Q: The target is a bacterial polyhydroxyalkanoic acid synthase.

Target sequence: MHIQVPYKHSKDKLDAYNKTKSIITSDYFNQWDVEVEIECAEEHPRIIVQGSGFRLQVNFEETSCEAYLELGLKYKLFQGIIEKKITNELSRKL

Starting minibinder: NEEEIRFEDEEEEEKARKELDELYEEFEAALAKAGEDEEAKEKAKELFKRLKELMRRIAQRIPGMSKKDLANLIRFVSGDFPDNQ

Every structure and binding verdict here is a prediction from a modeled interface, not a measurement.

The first mutation is E25Q, at a binder glutamate that forms a salt bridge with the target's Lys84. What happens?

A: It is predicted to be harmless, but brings no gain. Gln25 makes no lasting contact with the target, which suggests that this salt bridge is dispensable. The starting design remains the template, the best design so far, on which each mutant is built.

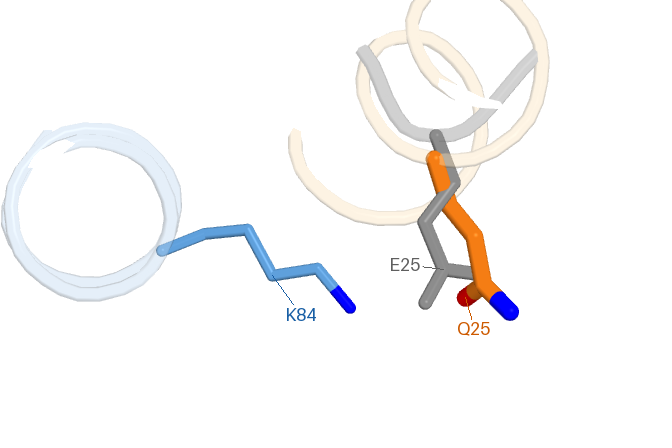
E25Q beside the target's Lys84, with the old side chain gray, the new one orange and target residues blue. Each close-up shows one of several predicted models, with close polar atoms joined by dashes; some don't hold up in repeat predictions, and the text doesn't count them.

Q: How about E13F with V77D? Glu13 rests against the target's Leu77, and Val77 against its Ile81.

A: This mutant is expected to be a far weaker binder. Both new side chains keep the same partners. A charged aspartate against nonpolar Ile81 is the likely problem, although the two mutations are not tested separately.

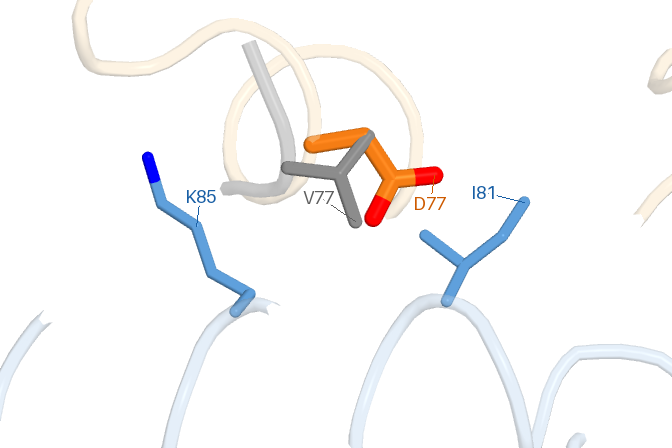
V77D with the target's Ile81 and Lys85.

Q: And I5Q with R17K? Ile5 has no persistent target contact, while Arg17 grazes the target's Leu77.

A: The score is essentially unchanged. Gln5 also makes no lasting contact, and Lys17 settles against Leu77 without apparent benefit.

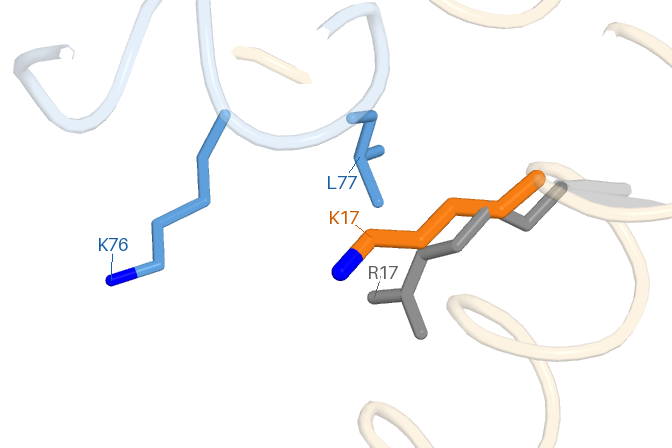
R17K near the target's Lys76 and Leu77.

Q: L20Q replaces a leucine lying against the target's Phe78 and Ile81. How does it fare?

A: Predicted binding stays about the same. Gln20 keeps both contacts and hydrogen-bonds to the backbone of the target's Leu77, which may offset the cost of putting a polar group there.

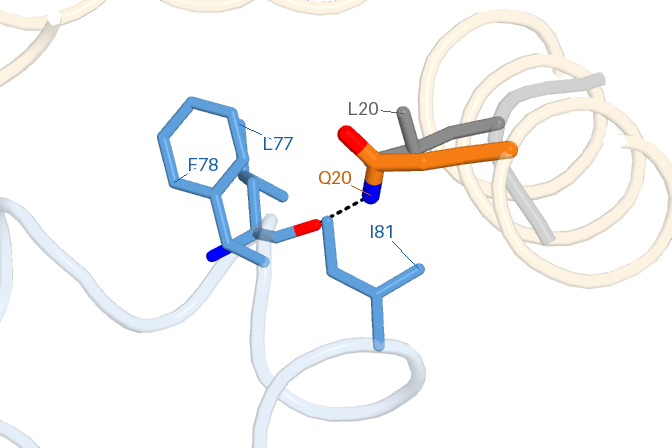
L20Q with the target's Leu77, Phe78 and Ile81.

Q: What about A59I, in the binder's second helix? Ala59 only brushes the target's Phe78.

A: It is predicted to destabilize the complex greatly. Ile59 presses on Phe78, but the binder's Met55 loses the target's Ile81, and its Ile58 loses Leu77 and Phe78. The added bulk seems to crowd out its neighbors.

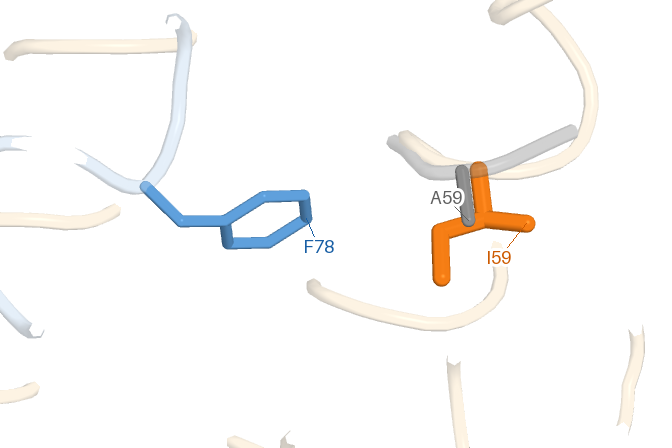
A59I beside the target's Phe78.

Q: Next door, I58L changes a residue touching the target's Leu77 and Phe78. What follows?

A: The swap is predicted to be harmless. Leu58 keeps only Leu77, but the binder's Ile62 now reaches both target residues, perhaps compensating.

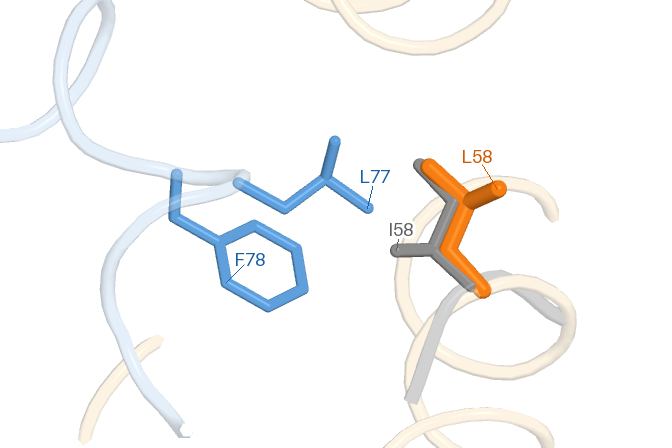
I58L with the target's Leu77 and Phe78.

Q: E28D shortens a glutamate that forms a salt bridge with the target's Lys84 and a hydrogen bond with its Asn88. What is the effect?

A: The mutant is about level with the template by the score. Asp28 retains only the hydrogen bond, so this salt bridge also appears to contribute little.

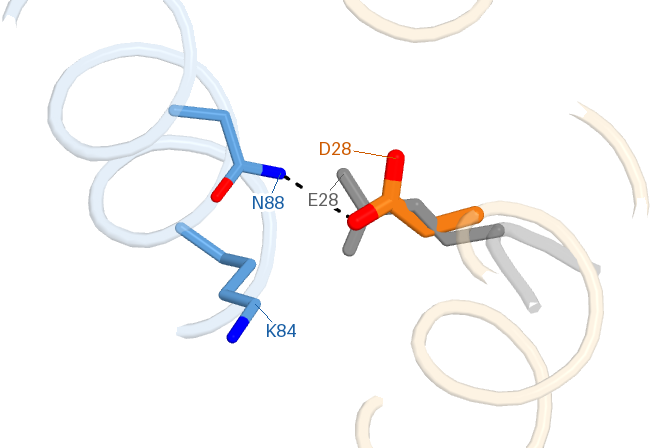
E28D with the target's Lys84 and Asn88.

Q: Suppose E28S comes with A59L, replacing that same glutamate and the alanine beside the target's Phe78?

A: A weaker binder is expected. Ser28 holds only the hydrogen bond to the target's Asn88, Leu59 finds no stable partner, and the binder's Met55 again loses the target's Ile81. Since E28D gives up the salt bridge without penalty, bulk at position 59 is the likelier cause, though it is not isolated here.

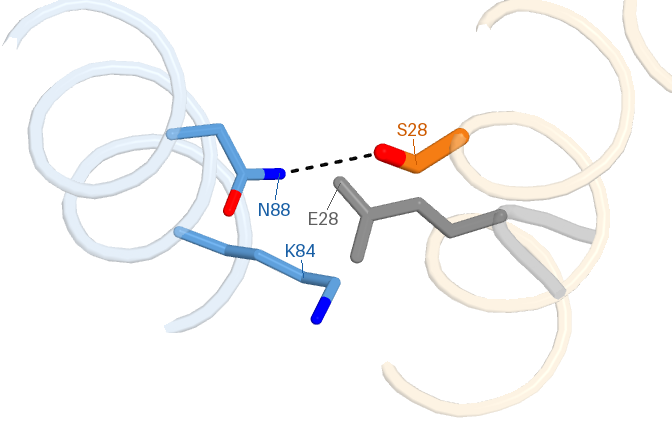
E28S with the target's Lys84 and Asn88.

Q: What do Y24F and S78R do together? Tyr24 lies against the target's Ile81 and Lys84, and Ser78 skims its Lys85.

A: They are predicted to be harmless, and the starting design is still the template. Phe24 keeps both partners and Arg78 remains marginal, so the tyrosine hydroxyl looks unnecessary.

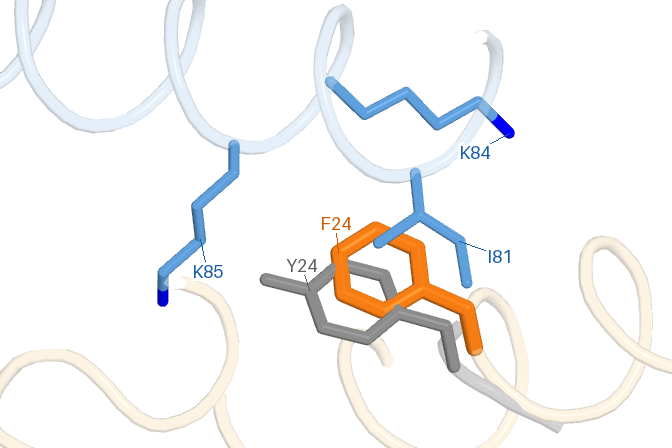
Y24F with the target's Ile81, Lys84 and Lys85.

Q: In the third helix, F76W replaces a ring nestled against the target's Trp32, Ile82 and Lys85. How does that turn out?

A: This mutant is expected to be a far stronger binder and becomes the template. Trp76 keeps those contacts, reaches the target's Ile86 and hydrogen-bonds to its Tyr28, while the Trp76 backbone bonds to Lys85. The larger indole probably fills the site better, and it offers a hydrogen-bond donor that phenylalanine lacks.

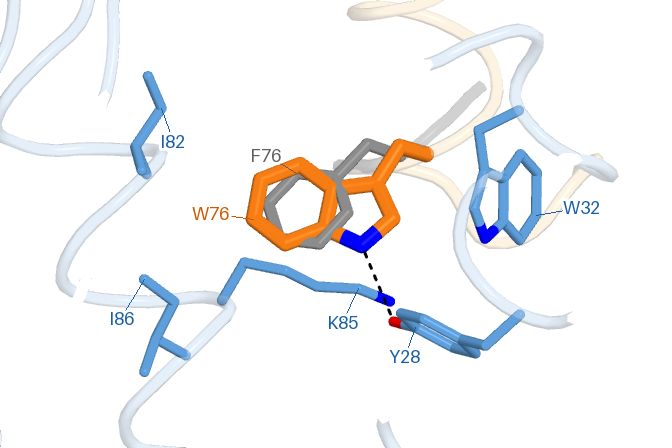
F76W among the target's Tyr28, Trp32, Ile82, Lys85 and Ile86.

Q: On that template, what about Y24F with M65A? Tyr24 still meets the target's Ile81 and Lys84, and Met65, in a binder loop, touches the target's Tyr75 and Phe78.

A: The pair is far inferior by the score. Phe24 preserves its contacts, whereas Ala65 loses hold of the target. Given the earlier tolerance of Y24F, the likely cost is losing methionine's packing against the aromatic rings.

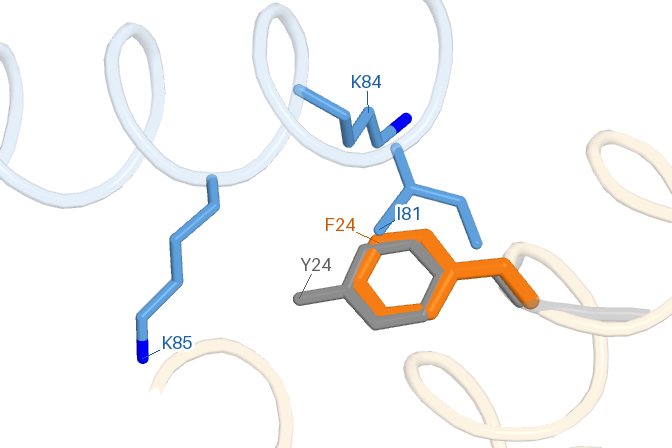
Y24F beside the target's Ile81, Lys84 and Lys85.

Q: And D21N with E28L? Asp21 lightly touches the target's Gly80 and Ile81, and in this template Glu28 just hydrogen-bonds to the target's Asn88.

A: Together they are predicted to stabilize the complex, and both join Trp76 in the template. Asn21 remains peripheral, while Leu28 trades the hydrogen bond for packing against the target's Lys84. Leucine may suit the hydrocarbon stretch of that lysine, but neither mutation can be credited alone.

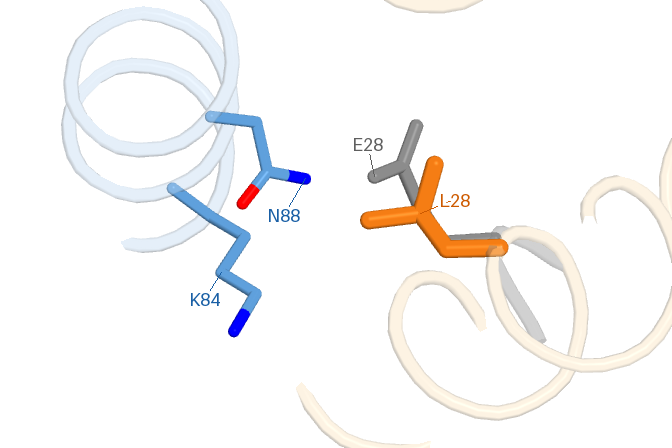
E28L with the target's Lys84 and Asn88.

Q: How does L31E with V77L compare? Leu31 has no regular target contact, and Val77 sits against the target's Ile81.

A: The combination is predicted to be very harmful. The binder's new Leu77 touches the target's Ile81 and Lys85, and Glu31 gains no partner, so the contacts do not explain the result. Crowding at 77 or a charge disturbing the binder's own fold could contribute.

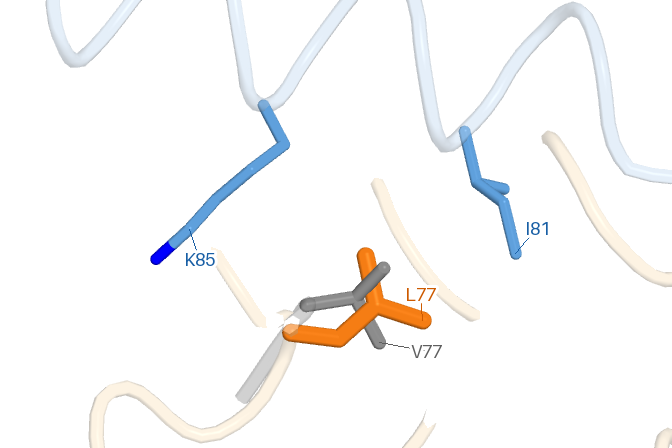
V77L with the target's Ile81 and Lys85.

Q: What of E25T with G79S? Glu25 leans on the target's Lys84 and pairs with its charge, while Gly79 scarcely meets the target's Lys85.

A: Little change in binding is predicted, so the template stays. Ser79 touches the target's Trp32 and hydrogen-bonds to Lys85, and the binder's Asp80 pairs with the target's Arg92 but nears its like-charged Glu89. Meanwhile Thr25 only grazes Lys84, and the binder's Leu28 loses it. Gains and losses may cancel.

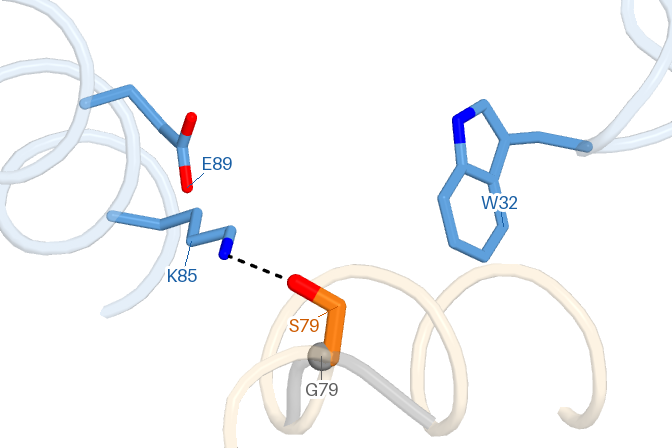
G79S with the target's Trp32, Lys85 and Glu89.

Q: What if Y24F and M65A are made on the current template? Tyr24 has the same partners, and Met65 now touches the target's Lys74 as well as Tyr75 and Phe78.

A: Again a far weaker binder is expected. Phe24 holds its contacts and Ala65 holds none, which points once more to the missing methionine.

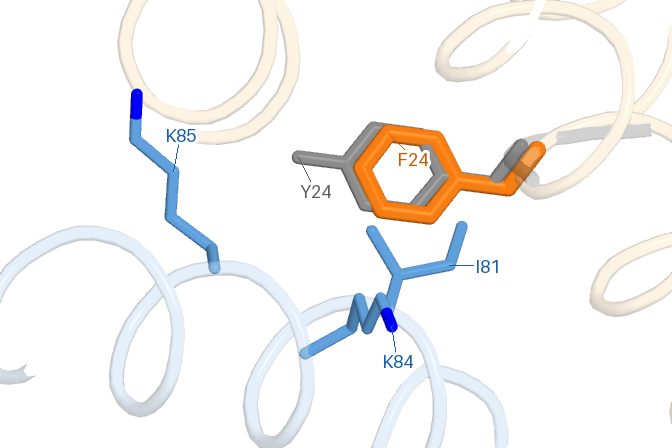
Y24F near the target's Ile81, Lys84 and Lys85.

Q: And Y24F paired with V77L? Both original residues touch the target's Ile81, and Tyr24 also its Lys84.

A: By the score, this mutant is inferior. Both replacements keep their partners and add the target's Lys85, to which the binder's Leu77 also makes a backbone hydrogen bond. More contacts need not mean a better fit: with Y24F tolerated earlier, leucine may simply be too large here.

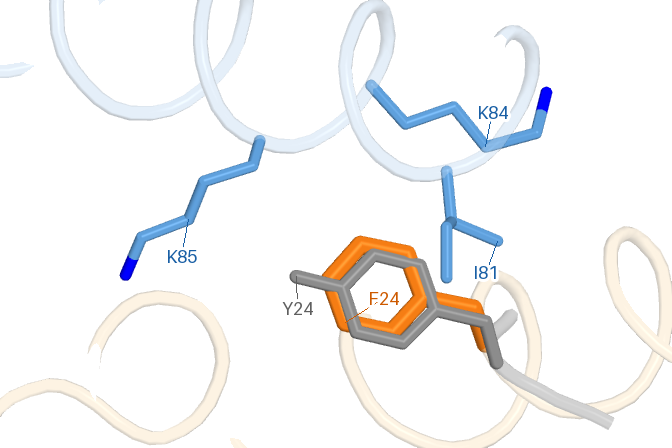
Y24F alongside the target's Ile81, Lys84 and Lys85.

Q: Y24M with M65Q changes the tyrosine on the target's Ile81 and Lys84 and the methionine on its Lys74, Tyr75 and Phe78. What is the verdict?

A: They are predicted to destabilize the complex severely. Met24 only brushes Ile81, Gln65 has no lasting contact, and the binder shifts, bringing its Leu70 onto Tyr75 and Phe78. Two anchors seem to be lost at once, so their shares are unclear.

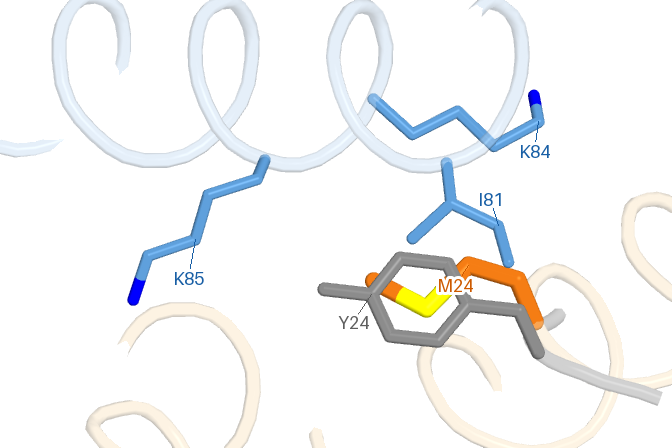
Y24M with the target's Ile81, Lys84 and Lys85.

Q: What does Y24R do alone, replacing that ring against the target's Ile81 and Lys84?

A: It is predicted to be very harmful. Arg24 lies against the target's Gly80 and Ile81 but leaves Lys84, as does the binder's Glu25. A flexible, positive side chain probably cannot reproduce the ring's packing, and the lysine may repel it.

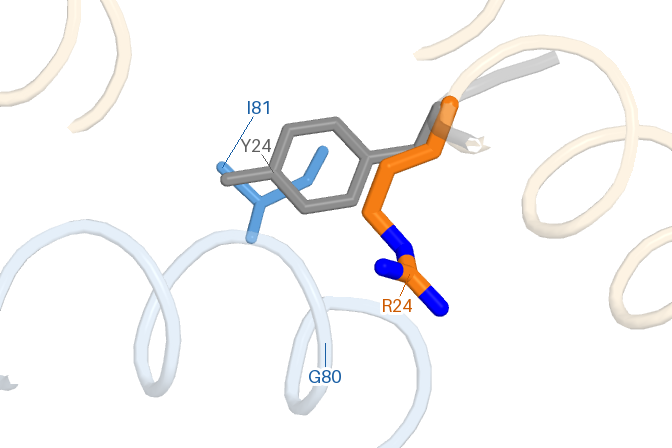
Y24R with the target's Gly80 and Ile81, the old binder overlaid on the new pose.

Q: Which design comes out best overall?

A: The one carrying D21N, E28L and F76W. It is expected to be a far stronger binder than the start, and its interface is predicted with confidence.

Final sequence: NEEEIRFEDEEEEEKARKELNELYEEFLAALAKAGEDEEAKEKAKELFKRLKELMRRIAQRIPGMSKKDLANLIRWVSGDFPDNQ

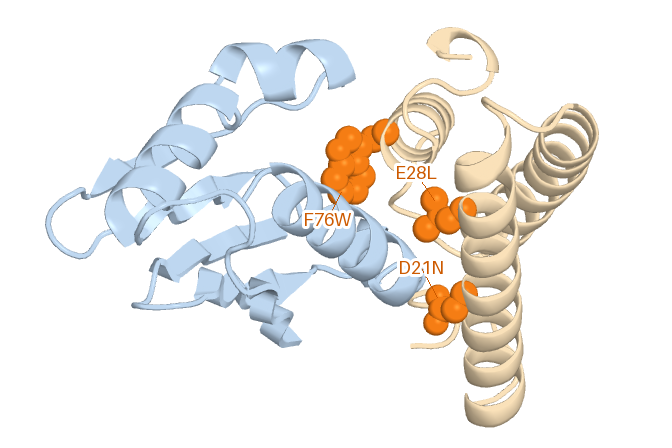
The final complex, with the target pale blue, the binder pale orange and side chains that differ from the start as orange spheres.

Q: So what does this target want from a binder?

A: The predictions favor well-fitted nonpolar packing. The clearest preference is for tryptophan at binder position 76, where it lies among the target's Trp32, Ile82, Lys85 and Ile86 and hydrogen-bonds to its Tyr28. They also favor an aromatic ring at position 24, over the target's Ile81 and Lys84. Judging from paired mutations, methionine suits position 65, against the target's Tyr75 and Phe78, compact valine suits 77, and the binder's Asn21 and Leu28 help as a pair.

The binder's Leu20, Met55, Ile58 and Ile62 cover the target's patch of Leu77, Phe78 and Ile81, with room for glutamine at 20 or leucine at 58. Either salt bridge to the target's Lys84 appears expendable, while those from the binder's Lys68 and Asp69 go untested. The predictions argue against enlarging Ala59, putting aspartate or leucine at 77, making 65 small or polar, and giving up the ring at 24.